Reading an antibody interface on dTDP-4-dehydrorhamnose 3,5-epimerase

The starting design is an antibody Fv whose heavy chain (HC) and light chain (LC) sit mostly on loops of the target, a dTDP-4-dehydrorhamnose 3,5-epimerase from PVC group bacteria. All structures and outcomes here are computed, and none is confirmed by experiment.

Starting design: VH: EVQLVESGGGLVQPGGSLKLSCAASGFTSSETSVNWVRQAPGKGLEWVARIATKSYNYDTYYADSVKDRFTISRDDSKNTAYLQMNNLKTEDTAVYYCARLTSGIFFMLEYWGQGTLVTVSS VL: QTVVTQEPSLTVSPGGTVTLTCGSSTGAVTTRQQANWVQQKPGQAPRGLIGSGGNRASGTPARFSGSLLGGKAALTLSGVQPEDEAEYYCLLRYGMYYVFGGGTKLTVL

Target: MNIDGVKVKELKVIPDERGKLFEILRRDDEMFTGFGQAYITTCKPGVIKAWHHHKHQTDNFCPLNGKTQVGLYDAREDSPTCGTSMSLEVDPAAQPILIQIPPGVLHGMTPLEDSEVMLLNIPTNTYNYDSPDEFREPFDKFPDFEWKTPVGLTPVQG

Backbone model:
Amino acid sequence: MNIDGVKVKELKVIPDERGKLFEILRRDDEMFTGFGQAYITTCKPGVIKAWHHHKHQTDNFCPLNGKTQVGLYDAREDSPTCGTSMSLEVDPAAQPILIQIPPGVLHGMTPLEDSEVMLLNIPTNTYNYDSPDEFREPFDKFPDFEWKTPVGLTPVQG
Amino acid sequence: EVQLVESGGGLVQPGGSLKLSCAASGFTSSETSVNWVRQAPGKGLEWVARIATKSYNYDTYYADSVKDRFTISRDDSKNTAYLQMNNLKTEDTAVYYCARLTSGIFFMLEYWGQGTLVTVSS
Amino acid sequence: QTVVTQEPSLTVSPGGTVTLTCGSSTGAVTTRQQANWVQQKPGQAPRGLIGSGGNRASGTPARFSGSLLGGKAALTLSGVQPEDEAEYYCLLRYGMYYVFGGGTKLTVL
């Protein structure tokens, strides 16, 4: 079940004997809608960094290291997919993915294994420290959405 | 303070037409959908129609009971929504409310008008 | 045709606890149906009470809470007051369409 306006792109990996290269987002990509900043966030196992949303900002999530669950929930009242959730399990070592998340779609992330993960975000807006375009809800707000916390860990709000 | 005021109700014969209006005051926002909900005498609430915001191309949706007979529209410059009701039947007799959602990420029909009575009778 | 089912009436003593339920003919009620609740007192227009995700409307007392319970939407009133005597409607979303339940008349005795 897909959320309207959410785009998922498998990134082309170019390996050689030295390692590998993959491009993440180009300004001439069809899905490019603007650039504000790029930042990295990490997340320790058992921590759930959710639920976040923006009124104006589009996010471009790229898990870079570690198996990561990205959760999405469409809370846009006029969206044809309003009320739909998505759970994306990404192994960047196997297939790096870029996930574009429009404004009004709640999002979050958590490690799938007992190791810290790294995620790149390329939002369309810079961060306004005086008046952030960032709004939050508890990670357990939606009881029928499952965060897949690794066995033996207790989920905690990130 | 948000106020919604319905108007245009009245007595009409079966097969007739009426146009209802829902004017918002004390609040100007084109960022919420508009709903019409009706309540027949002594009965419960029935959702009738919805019109989306400009961001969603003003798309319209109707209950099966009114589809092809009713047309919802809005004029954001006047902060007003309309319900054109054609080929009215006696079962359309009800108080008609407009209801608007709270601006935000969670659906809630927070704002309601006081309603306008439509009576369809010979 | 989709039917949303609520208890026709319930009675509770002042200070008591009561749970109203909202079921769907299409199956279990999940967050996809965005269950929300509307209160209507006799002779008055309806008003929004609880939105999707359990968010309370401005002016809704904390004794009201919304949840999903046993495949149904649930509205729980804890510490019921006489002014809570009203009719309560559940509203469920099905794609771009909405369906009200038949309403529950809550009597406080």

Numbering is sequential along each chain, and binder residues always carry HC or LC. CDR-H2 gathers around target Asp78, CDR-H3 reaches target His53 and Phe142, and the LC touches target Cys82, Lys141 and Asp144.

The first candidate mutates HC Ser55, a CDR-H2 residue with no lasting target contact, to Lys. How does it compare with the start? It is predicted to outperform it and becomes the best design so far. The lysine finds no steady partner either, but HC Gly104 and HC Phe106 gain backbone hydrogen bonds to target Glu77 and Ala75. Long-range attraction to the target's acidic loop may contribute.

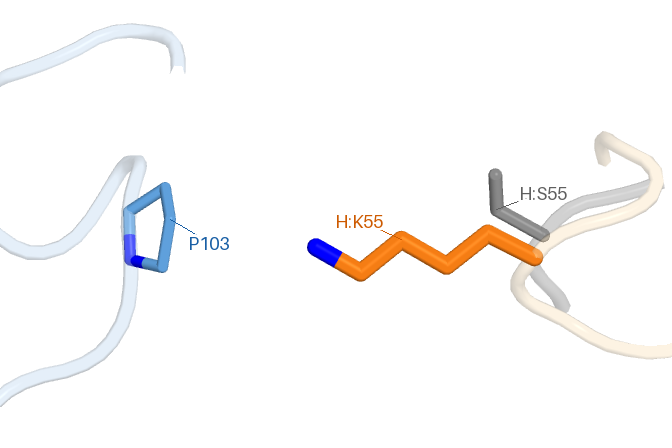
HC Ser55 to Lys is shown with the old side chain gray, the new one orange and target Pro103 blue. Dashes in these pictures mark polar contacts in a single prediction; some don't hold up in repeat predictions, and the text doesn't count them.

HC Ile105 rests on target His53 and Ala75, LC Thr31 hydrogen-bonds to target Gly83 and Asp144, and LC Asn55 bonds to target Lys141. How does combining HC Ile105 to Met, LC Thr31 to Gln and LC Asn55 to Glu change affinity? Predicted affinity falls sharply, and the candidate is dropped. The binder cannot be placed reliably, so contacts offer no explanation and no single mutation takes the blame.

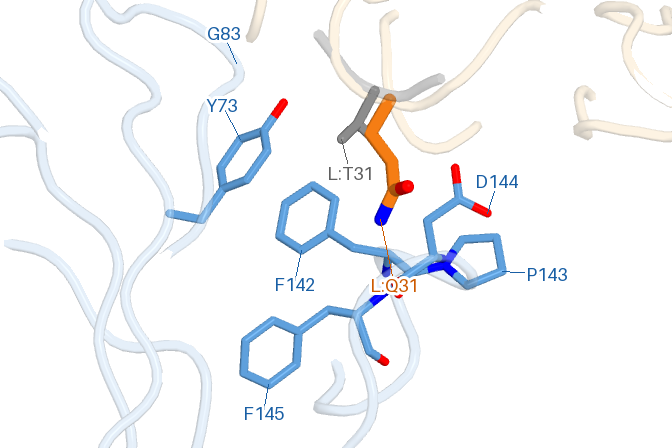
LC Thr31 to Gln is shown with target Tyr73, Gly83, Phe142 and Asp144.

Imagine mutating HC Phe106, which lies against target Ala75, Leu106, Glu137, Lys141 and Phe142, to Ile. How would affinity compare? It is predicted to be lower than in the best design so far, so Phe stays. Isoleucine keeps none of these contacts, and LC Gly53 loses its bond to target Lys141. A smaller, branched side chain probably cannot span the surface that the ring covers.

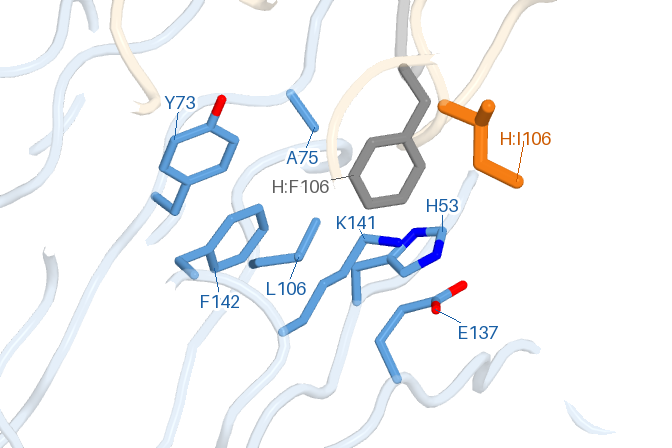
HC Phe106 to Ile is shown with target Leu106, Glu137, Lys141 and Phe142.

Could HC Ile105 to Val, shortening the side chain on target His53 and Ala75, tighten the hold? No, the modelled hold is looser, and the candidate is set aside. Valine keeps both partners and adds target Gly104, but neighbouring HC Phe106 stops packing against target Ala75. The cost may lie in how the loop settles.

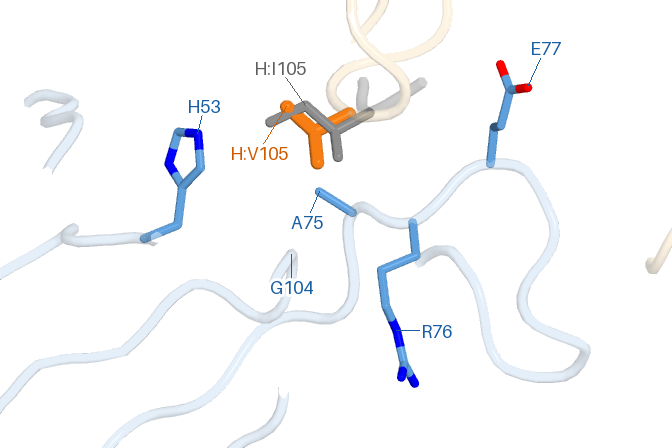
HC Ile105 to Val is shown with target His53, Ala75 and Gly104.

HC Lys55 has no stable target partner. How does HC Lys55 to Asp fare against the best design so far? It is predicted to underperform, so Lys remains. Aspartate also makes no lasting contact, and the backbone bonds that arrived with lysine disappear. This fits a preference for positive charge on the loop facing target Asp78.

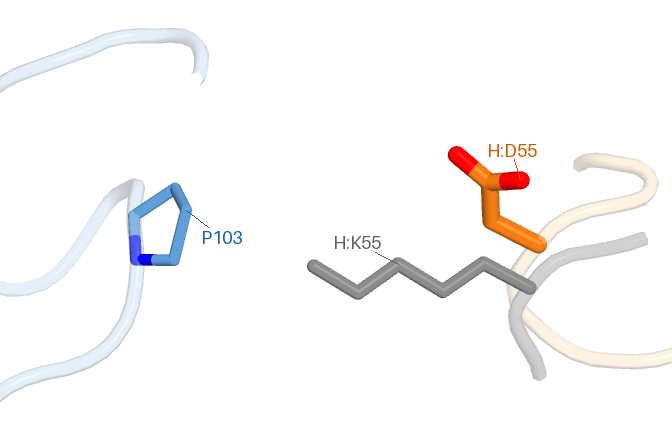
HC Lys55 to Asp is shown with target Pro103.

LC Thr31 nestles against target Tyr73, Phe142 and Asp144 and bonds to the target's Gly83 backbone. How does LC Thr31 to Trp change affinity? Computed affinity drops steeply, and Thr is kept. Tryptophan adds contact with target Pro143, but the bond to target Gly83 and its own backbone bond to target Asp144 are lost. The site seems to reward a small, precisely placed polar group over extra bulk.

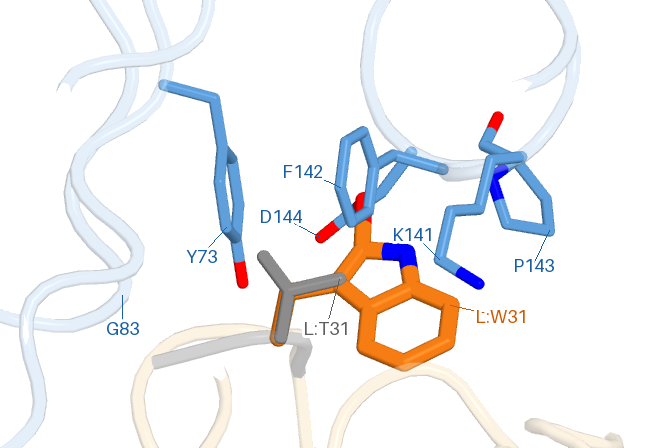
LC Thr31 to Trp is shown with target Tyr73, Gly83, Pro143 and Asp144.

HC Leu101 grazes target Glu77, HC Ile105 meets target His53 and Ala75, and LC Gln33 has no regular partner. Picture HC Leu101 to Pro, HC Ile105 to Val and LC Gln33 to His together. Where would affinity stand? It is predicted to be higher, and all three mutations carry forward. Proline still grazes target Glu77, valine keeps only target His53, and histidine stays unengaged. Target Glu77 trades backbone-mediated bonds for a salt bridge with HC Arg50 and a hydrogen bond with LC Tyr98. Since valine alone is unfavorable, the gain presumably depends on one or both companions, perhaps through loop shape.

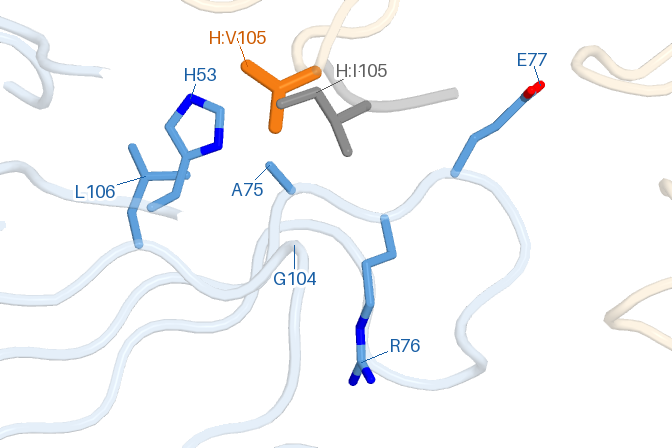
HC Ile105 to Val is shown with target His53, Ala75 and Glu77.

The HC Thr53 backbone bonds to target Asp78, LC Arg32 leans on target Gly83 and Thr84, and LC Tyr98 bonds to target Glu77. Could HC Thr53 to Phe, LC Arg32 to Lys and LC Tyr98 to Arg give a firmer grip? No, the predicted grip is far looser, and none is kept. Phenylalanine only brushes target Asp78, and lysine retains just target Gly83. The new arginine pairs with target Glu77 while HC Arg50 lets go of it, so the added charge may merely replace an existing bridge.

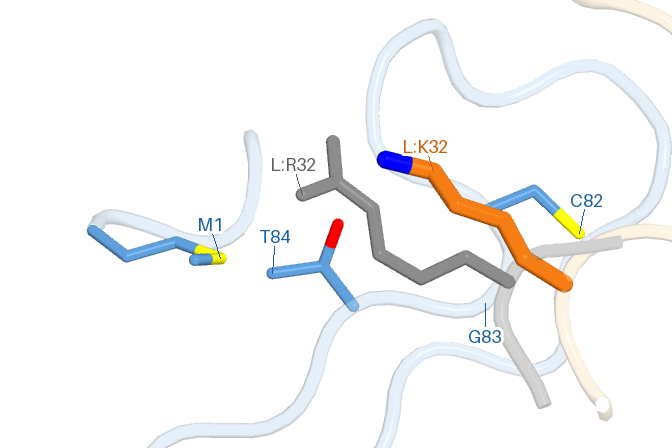
LC Arg32 to Lys is shown with target Cys82, Gly83 and Thr84.

HC Phe106 now covers target Leu106, Glu137, Lys141 and Phe142. How does HC Phe106 to Arg measure up? It is expected to trail the best design so far and is discarded. Arginine makes no steady contact, even with target Glu137, although HC Val105 takes over some of the packing. As with isoleucine, the likely shortfall is the missing aromatic ring.

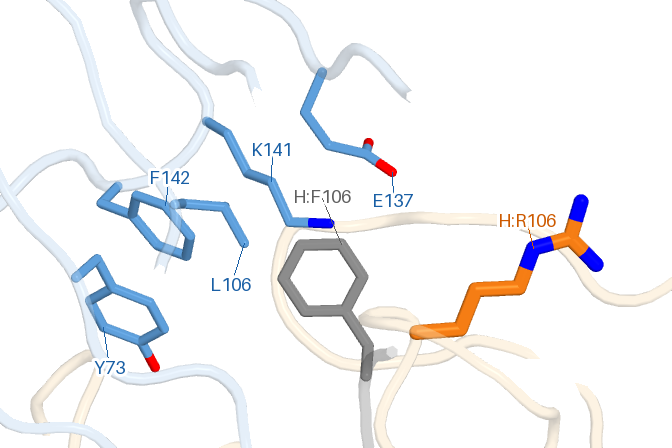
HC Phe106 to Arg is shown with target Leu106, Glu137, Lys141 and Phe142.

HC Arg50 bridges target Glu77 and Asp78, LC Arg93 contacts target Cys82 and the target's Glu77 backbone, and LC Tyr98 bonds to that same glutamate. What do HC Arg50 to Lys, LC Arg93 to Ile and LC Tyr98 to Arg do to affinity? They lower predicted affinity greatly and are dropped. Lysine preserves both salt bridges and the new arginine also pairs with target Glu77, but isoleucine loses touch with the target, and LC Gln34 releases target Tyr73 and Cys82. Those losses may outweigh the charge pairing, though the mutations' effects cannot be separated here.

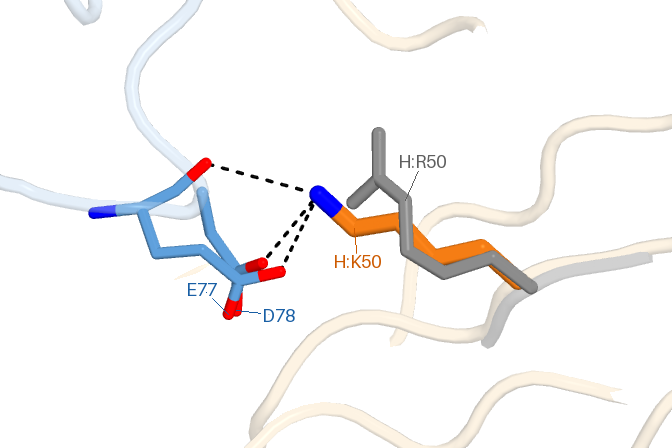
HC Arg50 to Lys is shown with target Glu77 and Asp78.

Suppose the only change is LC Met96 to Thr, where methionine lies along target Asp78 and Ser79. How would affinity compare? It is computed to be much lower, so Met stays. Threonine has no lasting contact, and HC Arg50 loses its bridge to target Glu77. Methionine's length and flexibility probably let it follow the acidic loop where threonine falls short.

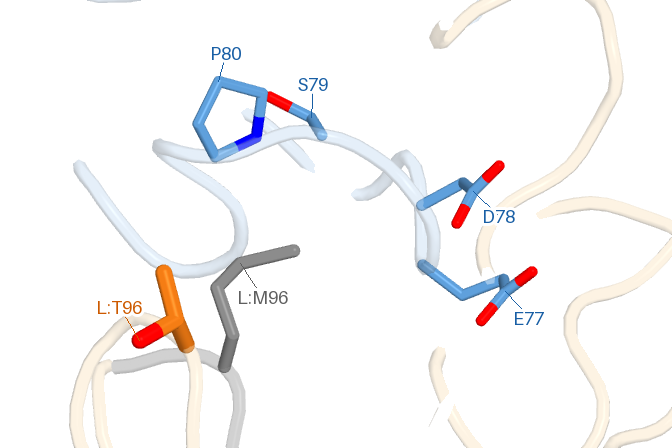
LC Met96 to Thr is shown with target Asp78, Ser79 and Pro80.

In CDR-H3, HC Pro101 skims target Glu77, while HC Met108 and HC Leu109 lack steady target contacts. Could HC Pro101 to Leu, HC Met108 to Leu and HC Leu109 to Phe strengthen the hold? No, the predicted hold weakens, and the candidate is left behind. These positions touch the target as little as before, yet the bridge from HC Arg50 to target Glu77 vanishes. An indirect effect on loop shape is plausible.

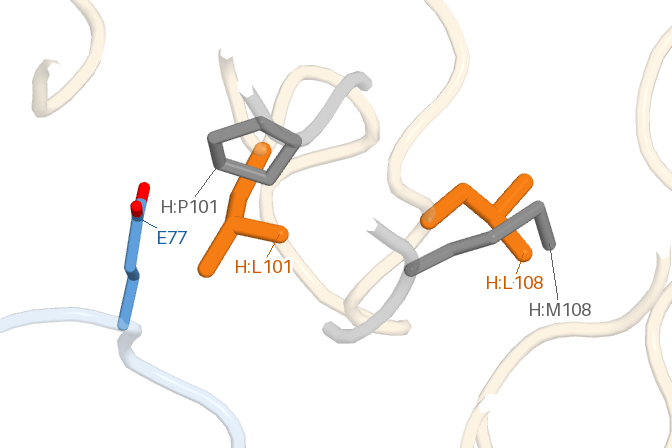
HC Pro101 to Leu and HC Met108 to Leu are shown with target Glu77.

LC Arg93 bonds to the target's Glu77 backbone and rests on target Cys82. How does LC Arg93 to Ser perform alone? It is predicted to fall far below the best design so far, so Arg stays. Serine holds neither partner, and hydrogen bonds from LC Gln34 and LC Tyr98 also go. Isoleucine loses contact here too, which suggests that the position needs a long hydrogen-bond donor.

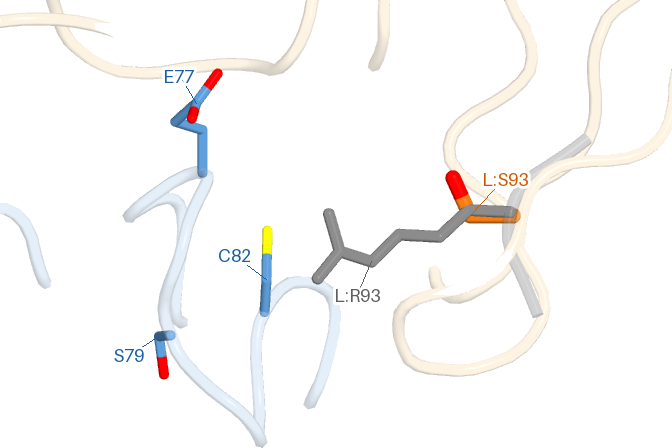
LC Arg93 to Ser is shown with target Glu77, Ser79 and Cys82.

LC Arg32, in CDR-L1, lies against target Gly83 and Thr84. How does LC Arg32 to Gly change affinity? It raises predicted affinity and is kept. Glycine only brushes target Tyr73, Cys82 and Gly83, but the LC Thr31 backbone gains a hydrogen bond to target Tyr73. Removing the side chain may let the loop seat more comfortably.

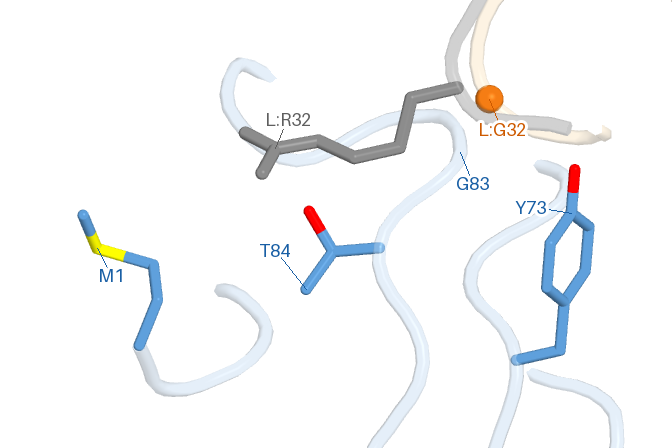
LC Arg32 to Gly is shown with target Tyr73, Gly83 and Thr84.

This candidate is the best overall and is predicted to bind far better than the start, with a confidently modelled interface. It carries HC Ser55 to Lys, HC Leu101 to Pro, HC Ile105 to Val, LC Arg32 to Gly and LC Gln33 to His.

Final design: VH: EVQLVESGGGLVQPGGSLKLSCAASGFTSSETSVNWVRQAPGKGLEWVARIATKKYNYDTYYADSVKDRFTISRDDSKNTAYLQMNNLKTEDTAVYYCARPTSGVFFMLEYWGQGTLVTVSS VL: QTVVTQEPSLTVSPGGTVTLTCGSSTGAVTTGHQANWVQQKPGQAPRGLIGSGGNRASGTPARFSGSLLGGKAALTLSGVQPEDEAEYYCLLRYGMYYVFGGGTKLTVL

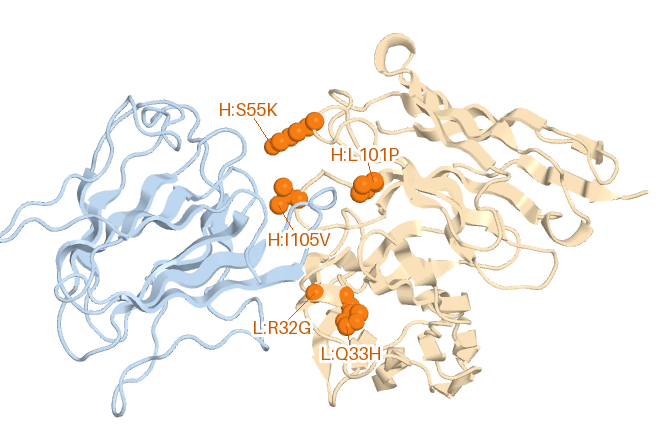
The final complex is shown with the target pale blue, the binder pale orange and side chains that differ from the start as orange spheres.

The predictions favor a binder that surrounds target Glu77 and Asp78, with HC Arg50 supplying salt bridges, LC Tyr98 a hydrogen bond, LC Arg93 a long reach to the backbone and LC Met96 flexible packing. Around target Phe142, they favor an aromatic ring at HC Phe106 and a small polar side chain at LC Thr31, with glycine following it. Positive charge at HC Lys55 appears to help without direct contact. They argue against shortening LC Arg93 or LC Met96, enlarging LC Thr31, removing the HC Phe106 ring, or giving up established contacts for another salt bridge to target Glu77.